# Reshaping a Three-Helix Minibinder for a Bacterial E2/UBC Protein

The target is E2/UBC family protein E from bacteria; the sequence shown may be one domain of it. The binder is a 65-residue minibinder.

Target sequence: MSNPSWVNFQSAGWVSFQSAPTITLIRDTTEGLTGLPEADQRYLQRHGIPVQVVCEGPHTGVVLQQVQLPENKFDHPAADILVILPPGYPDVAPDMFFCDPWLKLVTVGRYATCADQPHVFSGRNWQRWSRHNSAWRPGVDGLHTMIKRIEHALMEAK

Starting binder sequence: SEEELYRMLREFLERDAFGGFNFFRLYNELQRDPGLSPSERELVRRVFRNYLRQDDPDFFRDIIQ

The two are predicted to dock like this:
Amino acid sequence: MSNPSWVNFQSAGWVSFQSAPTITLIRDTTEGLTGLPEADQRYLQRHGIPVQVVCEGPHTGVVLQQVQLPENKFDHPAADILVILPPGYPDVAPDMFFCDPWLKLVTVGRYATCADQPHVFSGRNWQRWSRHNSAWRPGVDGLHTMIKRIEHALMEAK
Amino acid sequence: SEEELYRMLREFLERDAFGGFNFFRLYNELQRDPGLSPSERELVRRVFRNYLRQDDPDFFRDIIQ
């Protein structure tokens, strides 16, 4: 008899993931989500993504709260991840994201490539991850694709 | 079977039901599953990596090879 748990995942996993906390209070430090493009607002609200929007001077930052990380890859299981929206966003790509706590690769005990510089934003000292977003598509891309790019960077980090 | 696993993974990822946010939560749960064979575990890695790399819906073209 072999009924691996992933077979039961198809029938039960939707309930588990869909019933993840939807009451995460998105605390607005300025004007809530209204400072974001409407597509980003709808995306974040539709999926109940726990974010904090933070403004520092002319810069709008979006903090993805407690993003789960690949198991056995970094020295922390989760991190807050900040995206600072560049001038002209969403027509212009964010080419960096920022982690708190700082993440080291457990296999080599050091920071990933281009992820060893500090950046202070909103009173926090973030680990800056510099990555290219050369395939950014104005009118198409936004936070929904930026999150995928962040996850790709984390999965492939070395 | 690998075919059944692939179909399940494709359905979850193509539906974008999680908005991408719980991606590693799902990945980690699958990687912990003691019922996966080594080849099934590698299939999970390939499918998830390919999904994140691009918006290409034809995952199997590159993975089954």

## The site

Structures and outcomes alike are computed: they come from a model's own judgement of the interface, not from any measurement.

In the starting model, binder helix 1 lies along a target helix rich in aromatic residues, touching Trp6, Phe9, Gln10 and Trp14. Binder helix 2 reaches the target loop from Gln68 to Glu71 and also meets Phe9, Phe17 and the helix containing Glu151 and Met155. Binder helix 3 runs beside that same target helix, from Lys148 to Glu156. The loop after it carries Asp55, which pairs with target Arg137 and Lys148.

Each design below is compared with the parent sequence, meaning the best binder so far.

## Across the three helices

Problem: Would the design with valine in place of Phe12 and histidine in place of Phe48 be preferred over the parent sequence for engaging the target?

Solution: No, the parent sequence is predicted to bind far better, and it stays. Phe12, on binder helix 1, lies against target Phe9, Gln10 and Trp14; Phe48, on helix 3, only grazes target Met155. The model finds no reliable placement for the variant. Valine's smaller, non-aromatic side chain may suit the aromatic patch poorly, but the two substitutions are not separated.

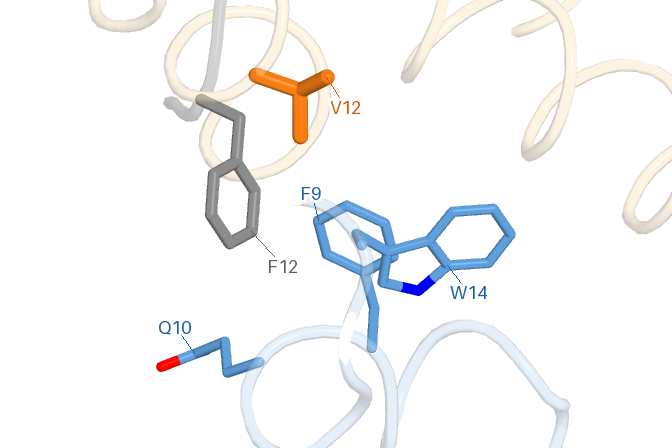
Valine in place of binder Phe12, with target Phe9, Gln10 and Trp14 drawn; the old side chain is gray, the new one orange and the target's residues blue. Here and below, any dashes link polar atoms that lie close in one sampled model; the text counts only contacts that most of the models share.

Problem: With valine in place of Phe23 and lysine in place of Arg49, does the binder become less sticky toward the target?

Solution: No, it is predicted to become stickier, and this design becomes the parent sequence. On helix 2, Val23 still touches target Glu151, as Phe23 did. On helix 3, Lys49 keeps Arg49's contacts with target Met155 and Glu156, including the salt bridge, as expected when positive charge is conserved. Small contacts come and go elsewhere, and they do not clearly explain the gain.

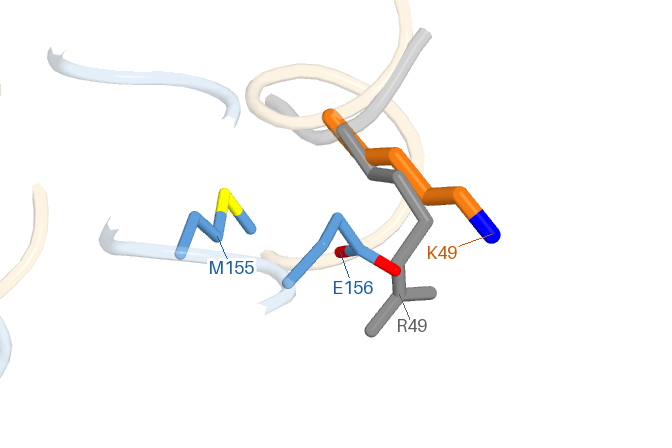
Lysine in place of binder Arg49, with target Met155 and Glu156 drawn.

Problem: Are glutamate in place of Phe24 and alanine in place of Asp33 likely to be harmful to binding?

Solution: Yes, they are predicted to be strongly harmful, so the parent sequence stays. Phe24, on helix 2, nestles among target Gln68, Leu69, Pro70, Glu151 and Met155. Asp33, in the loop that follows, hydrogen-bonds to target Ser5 and to the backbone of Trp6. The variant has no trustworthy pose. One likely factor is that glutamate brings negative charge to a largely greasy pocket that also holds target Glu151.

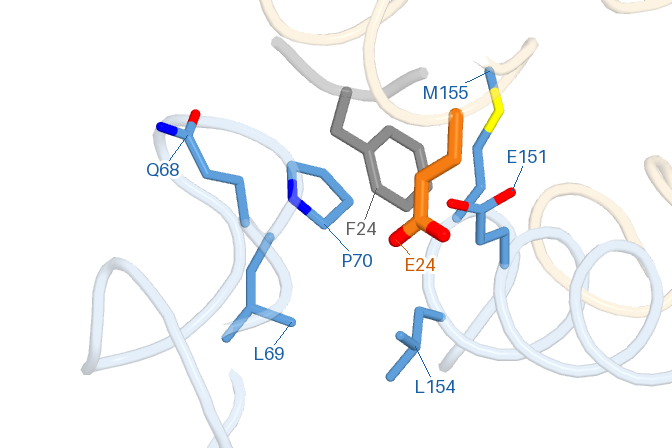
Glutamate in place of binder Phe24, laid onto the earlier design's pose, with target Gln68, Leu69, Pro70, Glu151, Leu154 and Met155 drawn.

Problem: Would swapping the parent sequence for the design with valine in place of Leu26 and glycine in place of Phe59 improve our hit against the target?

Solution: Yes, a clear improvement is predicted, and this design becomes the parent sequence. Leu26, on helix 2, touches target Phe9 and Phe17; Val26 keeps only Phe17. Position 59, in the loop after helix 3, has no steady target contact before or after. The binder gains a backbone hydrogen bond from Ala17 to target His47, but loses contacts from helix 3 and its end. The contacts leave the improvement unexplained.

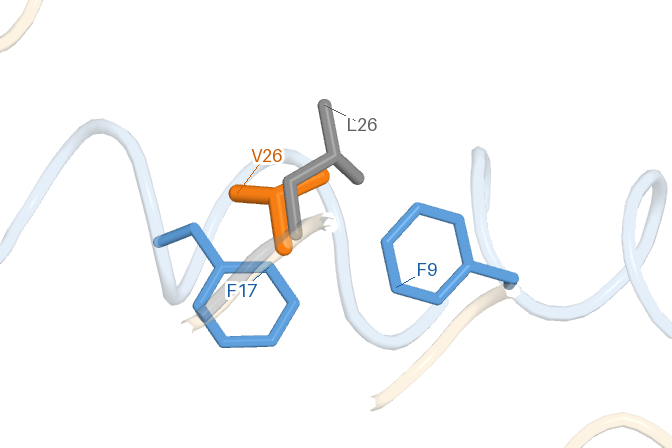
Valine in place of binder Leu26, with target Phe9 and Phe17 drawn.

## Helix 1 and the flanking loops

Problem: What happens to affinity for the target when alanine in place of Met8 and isoleucine in place of Asp56 are introduced into the binder?

Solution: Predicted affinity falls, and the parent sequence stays. Met8, on helix 1, covers target Trp6 and Gln10, whereas Ala8 reaches only Phe9; the smaller side chain may leave Trp6 less well covered. Asp56, in the loop after helix 3, forms a salt bridge with target Arg149. Ile56 gives that up but touches both Arg149 and His152. This pair alone cannot say which substitution costs more.

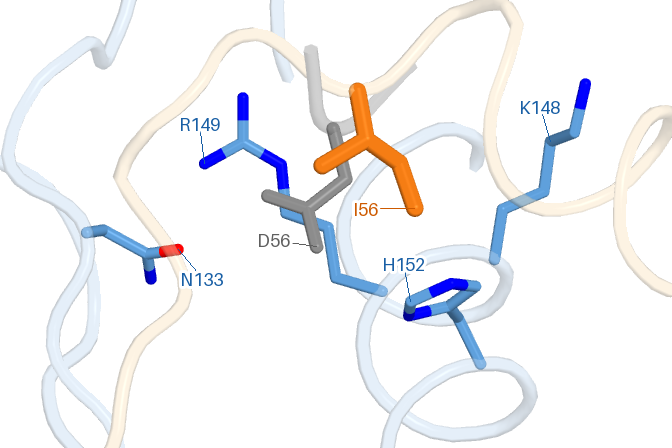
Isoleucine in place of binder Asp56, with target Asn133, Lys148, Arg149 and His152 drawn.

Problem: Explain what serine in place of Gly59 and tyrosine in place of Phe60 do to the binding of the binder.

Solution: Together they are predicted to impair it severely, so the parent sequence stays. Position 59 has no steady target contact in either version. Phe60 sits against target Arg131, while Tyr60 moves to Lys148. Far from the substitutions, binder Glu4 and Leu36 both lose their contact with target Trp6. That loss may contribute, though the contacts do not show why it happens.

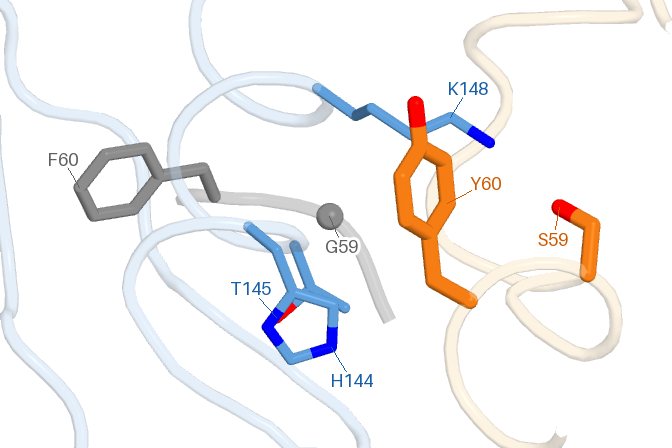
Tyrosine in place of binder Phe60 and serine in place of Gly59, with the old binder laid onto the new pose and target His144, Thr145 and Lys148 drawn.

Problem: Would the design with tryptophan in place of Phe18 and alanine in place of Val23 be preferred over the parent sequence for engaging the target?

Solution: No, the parent sequence is predicted to be much the better binder, and it stays. Phe18, in the loop after helix 1, rests on target Phe17 and Gln18; Trp18 merely brushes His47. Ala23 keeps the backbone hydrogen bond to target Glu151. Tryptophan's extra bulk may not fit where phenylalanine sat, but the pair is not untangled.

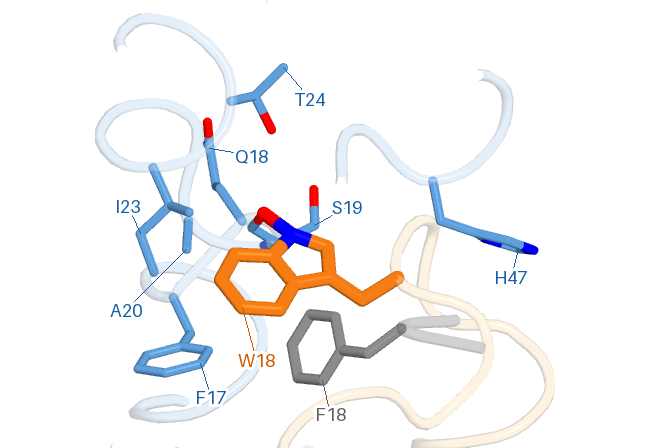
Tryptophan in place of binder Phe18, with target Phe17, Gln18, Ser19, Ala20, Ile23, Thr24 and His47 drawn.

## Helices 2 and 3 and the tail

Problem: With asparagine in place of Leu30 and proline in place of Arg53, does the binder become less sticky toward the target?

Solution: Yes, much less sticky by prediction, and the parent sequence stays. Leu30, on helix 2, touches target Phe9; Arg53, at the end of helix 3, touches His152. No dependable pose emerges for the variant, so its contacts cannot be compared. Polar asparagine is probably a poor partner for Phe9, although proline may be just as costly.

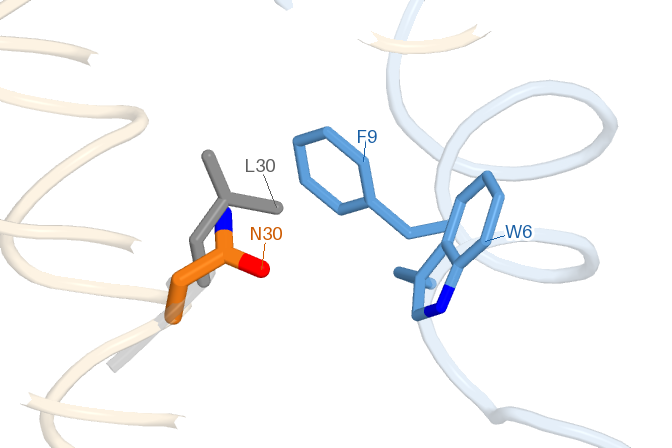
Asparagine in place of binder Leu30, laid onto the earlier design's pose, with target Trp6 and Phe9 drawn.

Problem: Are phenylalanine in place of Leu52 and isoleucine in place of Phe60 likely to be harmful to binding?

Solution: Yes, strongly harmful according to the model, so the parent sequence stays. Leu52, on helix 3, touches target Lys148, Glu151 and His152, and Phe60 again meets Arg131. The variant cannot be placed with confidence. Phenylalanine may be too large for leucine's place, but the loss belongs to the pair.

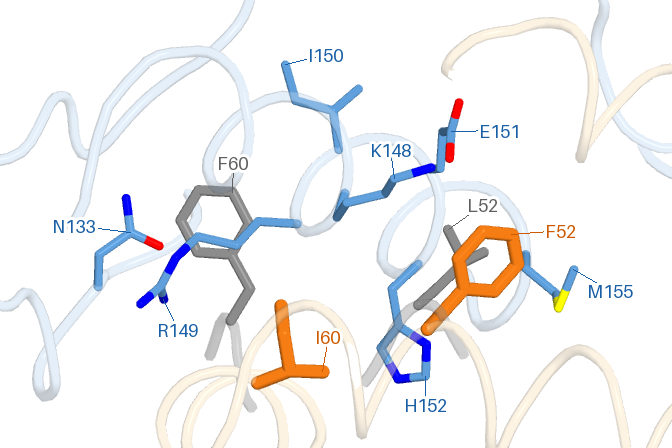
Phenylalanine in place of binder Leu52 and isoleucine in place of Phe60, with target Asn133, Lys148, Arg149, Ile150, Glu151, His152 and Met155 drawn.

Problem: Would swapping the parent sequence for the design with isoleucine in place of Asp56 and proline in place of Ile63 improve our hit against the target?

Solution: Yes, an improvement is predicted, and this design becomes the parent sequence. Ile56 again trades the salt bridge with target Arg149 for contact with Arg149 and His152. Pro63, near the binder's C-terminus, touches target Cys114 and Arg131, where Ile63 touched Ser130, Arg131 and His132. The Asp56 salt bridge therefore seems dispensable, which casts more suspicion on alanine at position 8 in the earlier pair. Proline's own share remains unknown.

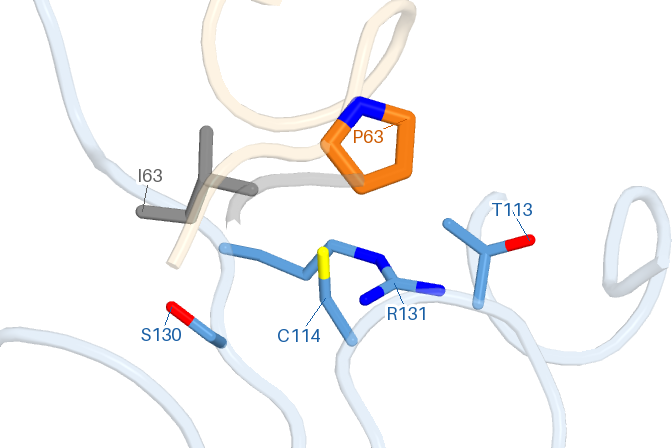
Proline in place of binder Ile63, with the old binder laid onto the new pose and target Thr113, Cys114, Ser130 and Arg131 drawn.

## Where helix 3 meets its loop

Problem: What happens to affinity for the target when glutamate in place of Asp55 and alanine in place of Pro57 are introduced into the binder?

Solution: Predicted affinity falls, and the parent sequence stays. Asp55 forms a salt bridge with target Arg137; Glu55 lies against Lys148 instead. Pro57 touches target Arg149, while Ala57 makes a backbone hydrogen bond to Arg137. The whole pose shifts, and binder Tyr51 loses its hold on Lys148. Glutamate has the same charge as aspartate, so its extra length may be what matters.

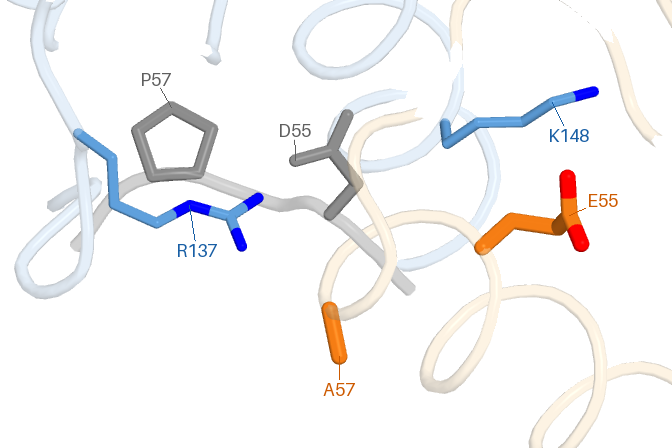
Alanine in place of binder Pro57 and glutamate in place of Asp55, with the old binder laid onto the new pose and target Arg137 and Lys148 drawn.

Problem: Explain what glutamate in place of Arg45 and serine in place of Asp58 do to the binding of the binder.

Solution: They are predicted to impair it badly, so the parent sequence stays. Position 45, on helix 3, grazes target Met155 in both versions, and Asp58's faint touch on Ser134 disappears with serine. The larger changes are elsewhere: Lys49 and Asp55 lose their salt bridges with target Glu156 and Arg137. Reversing the charge at position 45, near Glu156, is a plausible cause.

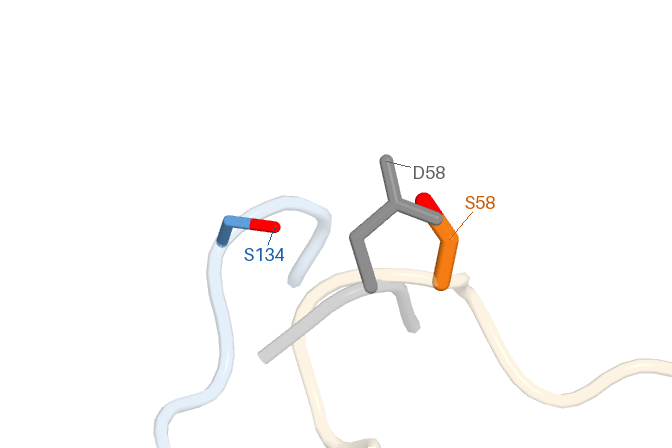
Serine in place of binder Asp58, with target Ser134 drawn.

Problem: Would the design with aspartate in place of Ala17 and glutamate in place of Asp55 be preferred over the parent sequence for engaging the target?

Solution: No, the parent sequence is predicted to bind far better, and it stays. Ala17, in the loop after helix 1, has no steady contact, whereas Asp17 hydrogen-bonds to target Trp14 and Gln18. Glu55 again swaps the Arg137 salt bridge for contact with Lys148. Binder Arg53 also loses its salt bridge with Glu156. The new contacts at position 17 evidently do not make up for the losses.

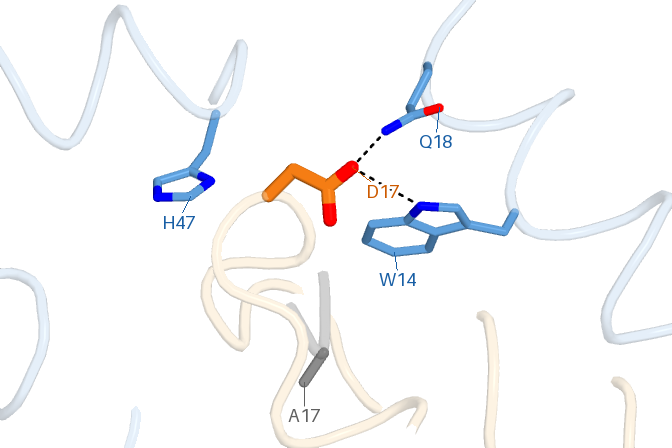
Aspartate in place of binder Ala17, with the old binder laid onto the new pose and target Trp14, Gln18 and His47 drawn.

## The C-terminal loop and the first turn

Problem: With glycine in place of Phe60 and asparagine in place of Ile64, does the binder become less sticky toward the target?

Solution: Yes, less sticky by prediction, and the parent sequence stays. Phe60 now touches target Phe97, Arg131, His132, Asn133, Met146 and Arg149; Gly60, with no side chain to offer, touches nothing steadily. Asn64 still hydrogen-bonds to target Ser130 and His132, as Ile64's backbone did. The empty place at position 60 is the likelier cost.

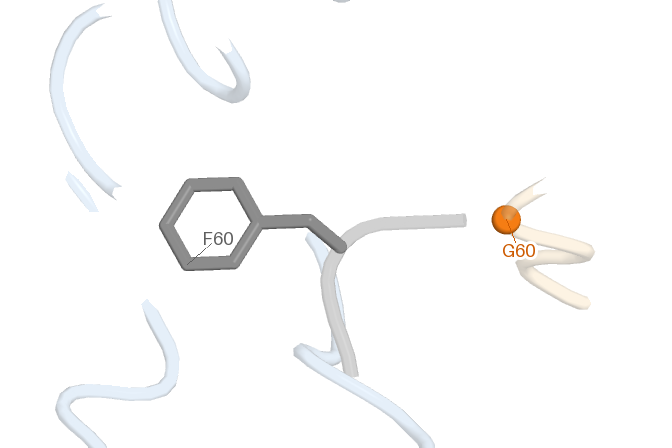
Glycine in place of binder Phe60, with the old binder laid onto the new pose; no target residue is close enough to be drawn.

Problem: Are alanine in place of Asn50 and asparagine in place of Ile64 likely to be harmful to binding?

Solution: No, the pair is predicted to be neutral, and the parent sequence stays. Position 50, on helix 3, has no steady target contact with either residue. Asn64 only grazes target Thr113 and Cys114, losing Ile64's backbone hydrogen bonds to Ser130 and His132. Because asparagine at 64 is tolerated here, glycine at 60 looks more responsible for the previous loss, unless alanine at 50 is compensating.

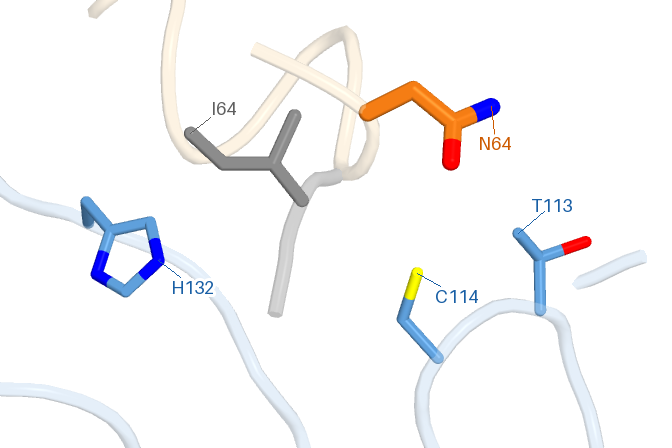
Asparagine in place of binder Ile64, with target Thr113, Cys114 and His132 drawn.

Problem: Would swapping the parent sequence for the design with aspartate in place of Glu11 and aspartate in place of Ala17 improve our hit against the target?

Solution: No, a large setback is predicted, and the parent sequence stays. Position 11, on helix 1, has no steady contact in either version. Asp17 only skims target Trp14, Gln18 and His47, while Arg53 and Asp55 lose their salt bridges with Glu156 and Arg137. Aspartate at 17 has now accompanied two large losses with different partners, which makes it suspect but not proven.

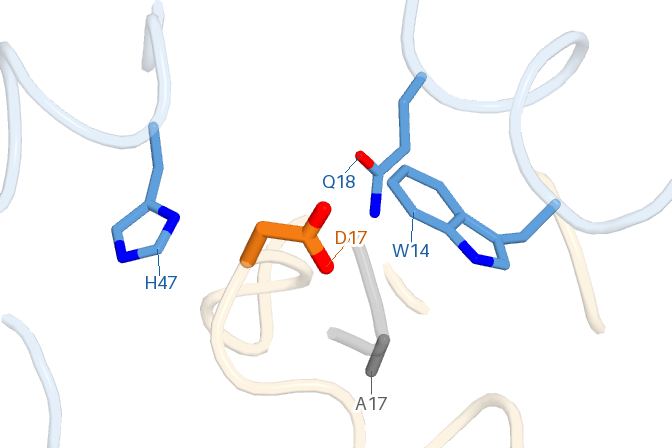
Aspartate in place of binder Ala17, with the old binder laid onto the new pose and target Trp14, Gln18 and His47 drawn.

## The whole interface

The overall best is the design that introduced Ile56 and Pro63. It also carries Val23, Val26, Lys49 and Gly59, and is predicted to bind far better than the starting sequence.

Final binder sequence: SEEELYRMLREFLERDAFGGFNVFRVYNELQRDPGLSPSERELVRRVFKNYLRQDIPDGFRDPIQ

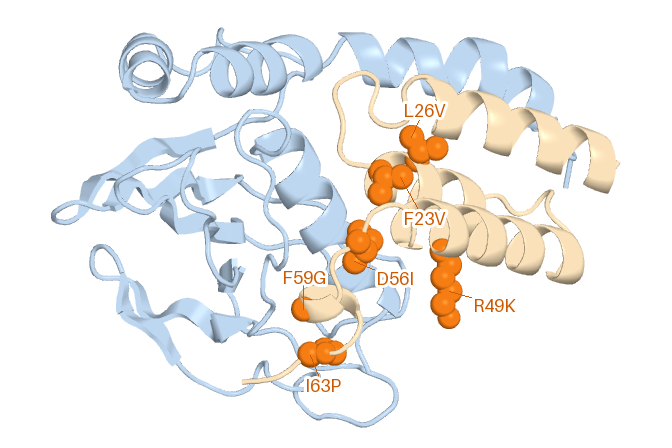
The whole final complex, with the target pale blue, the binder pale orange and the side chains that differ from the start shown as orange spheres.

## What this target wants from a binder

The predictions favor large, greasy side chains on helix 1, where Met8 and Phe12 meet target Trp6, Gln10 and Trp14. On helix 2 they favor Phe24 against the Gln68 to Pro70 loop and Leu30 against Phe9, while valine serves well at positions 23 and 26. Helix 3 wants positive charge at position 49 opposite target Glu156, and leucine at 52.

In the following loop, Asp55 suits target Arg137; glutamate there appears only in losing pairs. Isoleucine at 56 and proline at 63 belong to a winning pair, and position 64 seems forgiving. Phe60 deserves protection: tyrosine, isoleucine and glycine all accompany losses there.

The predictions advise against negative charge at positions 17, 24 and 45, and against shrinking Met8 or Phe12. Since every design changes two residues, these remain leanings about single positions, not proofs.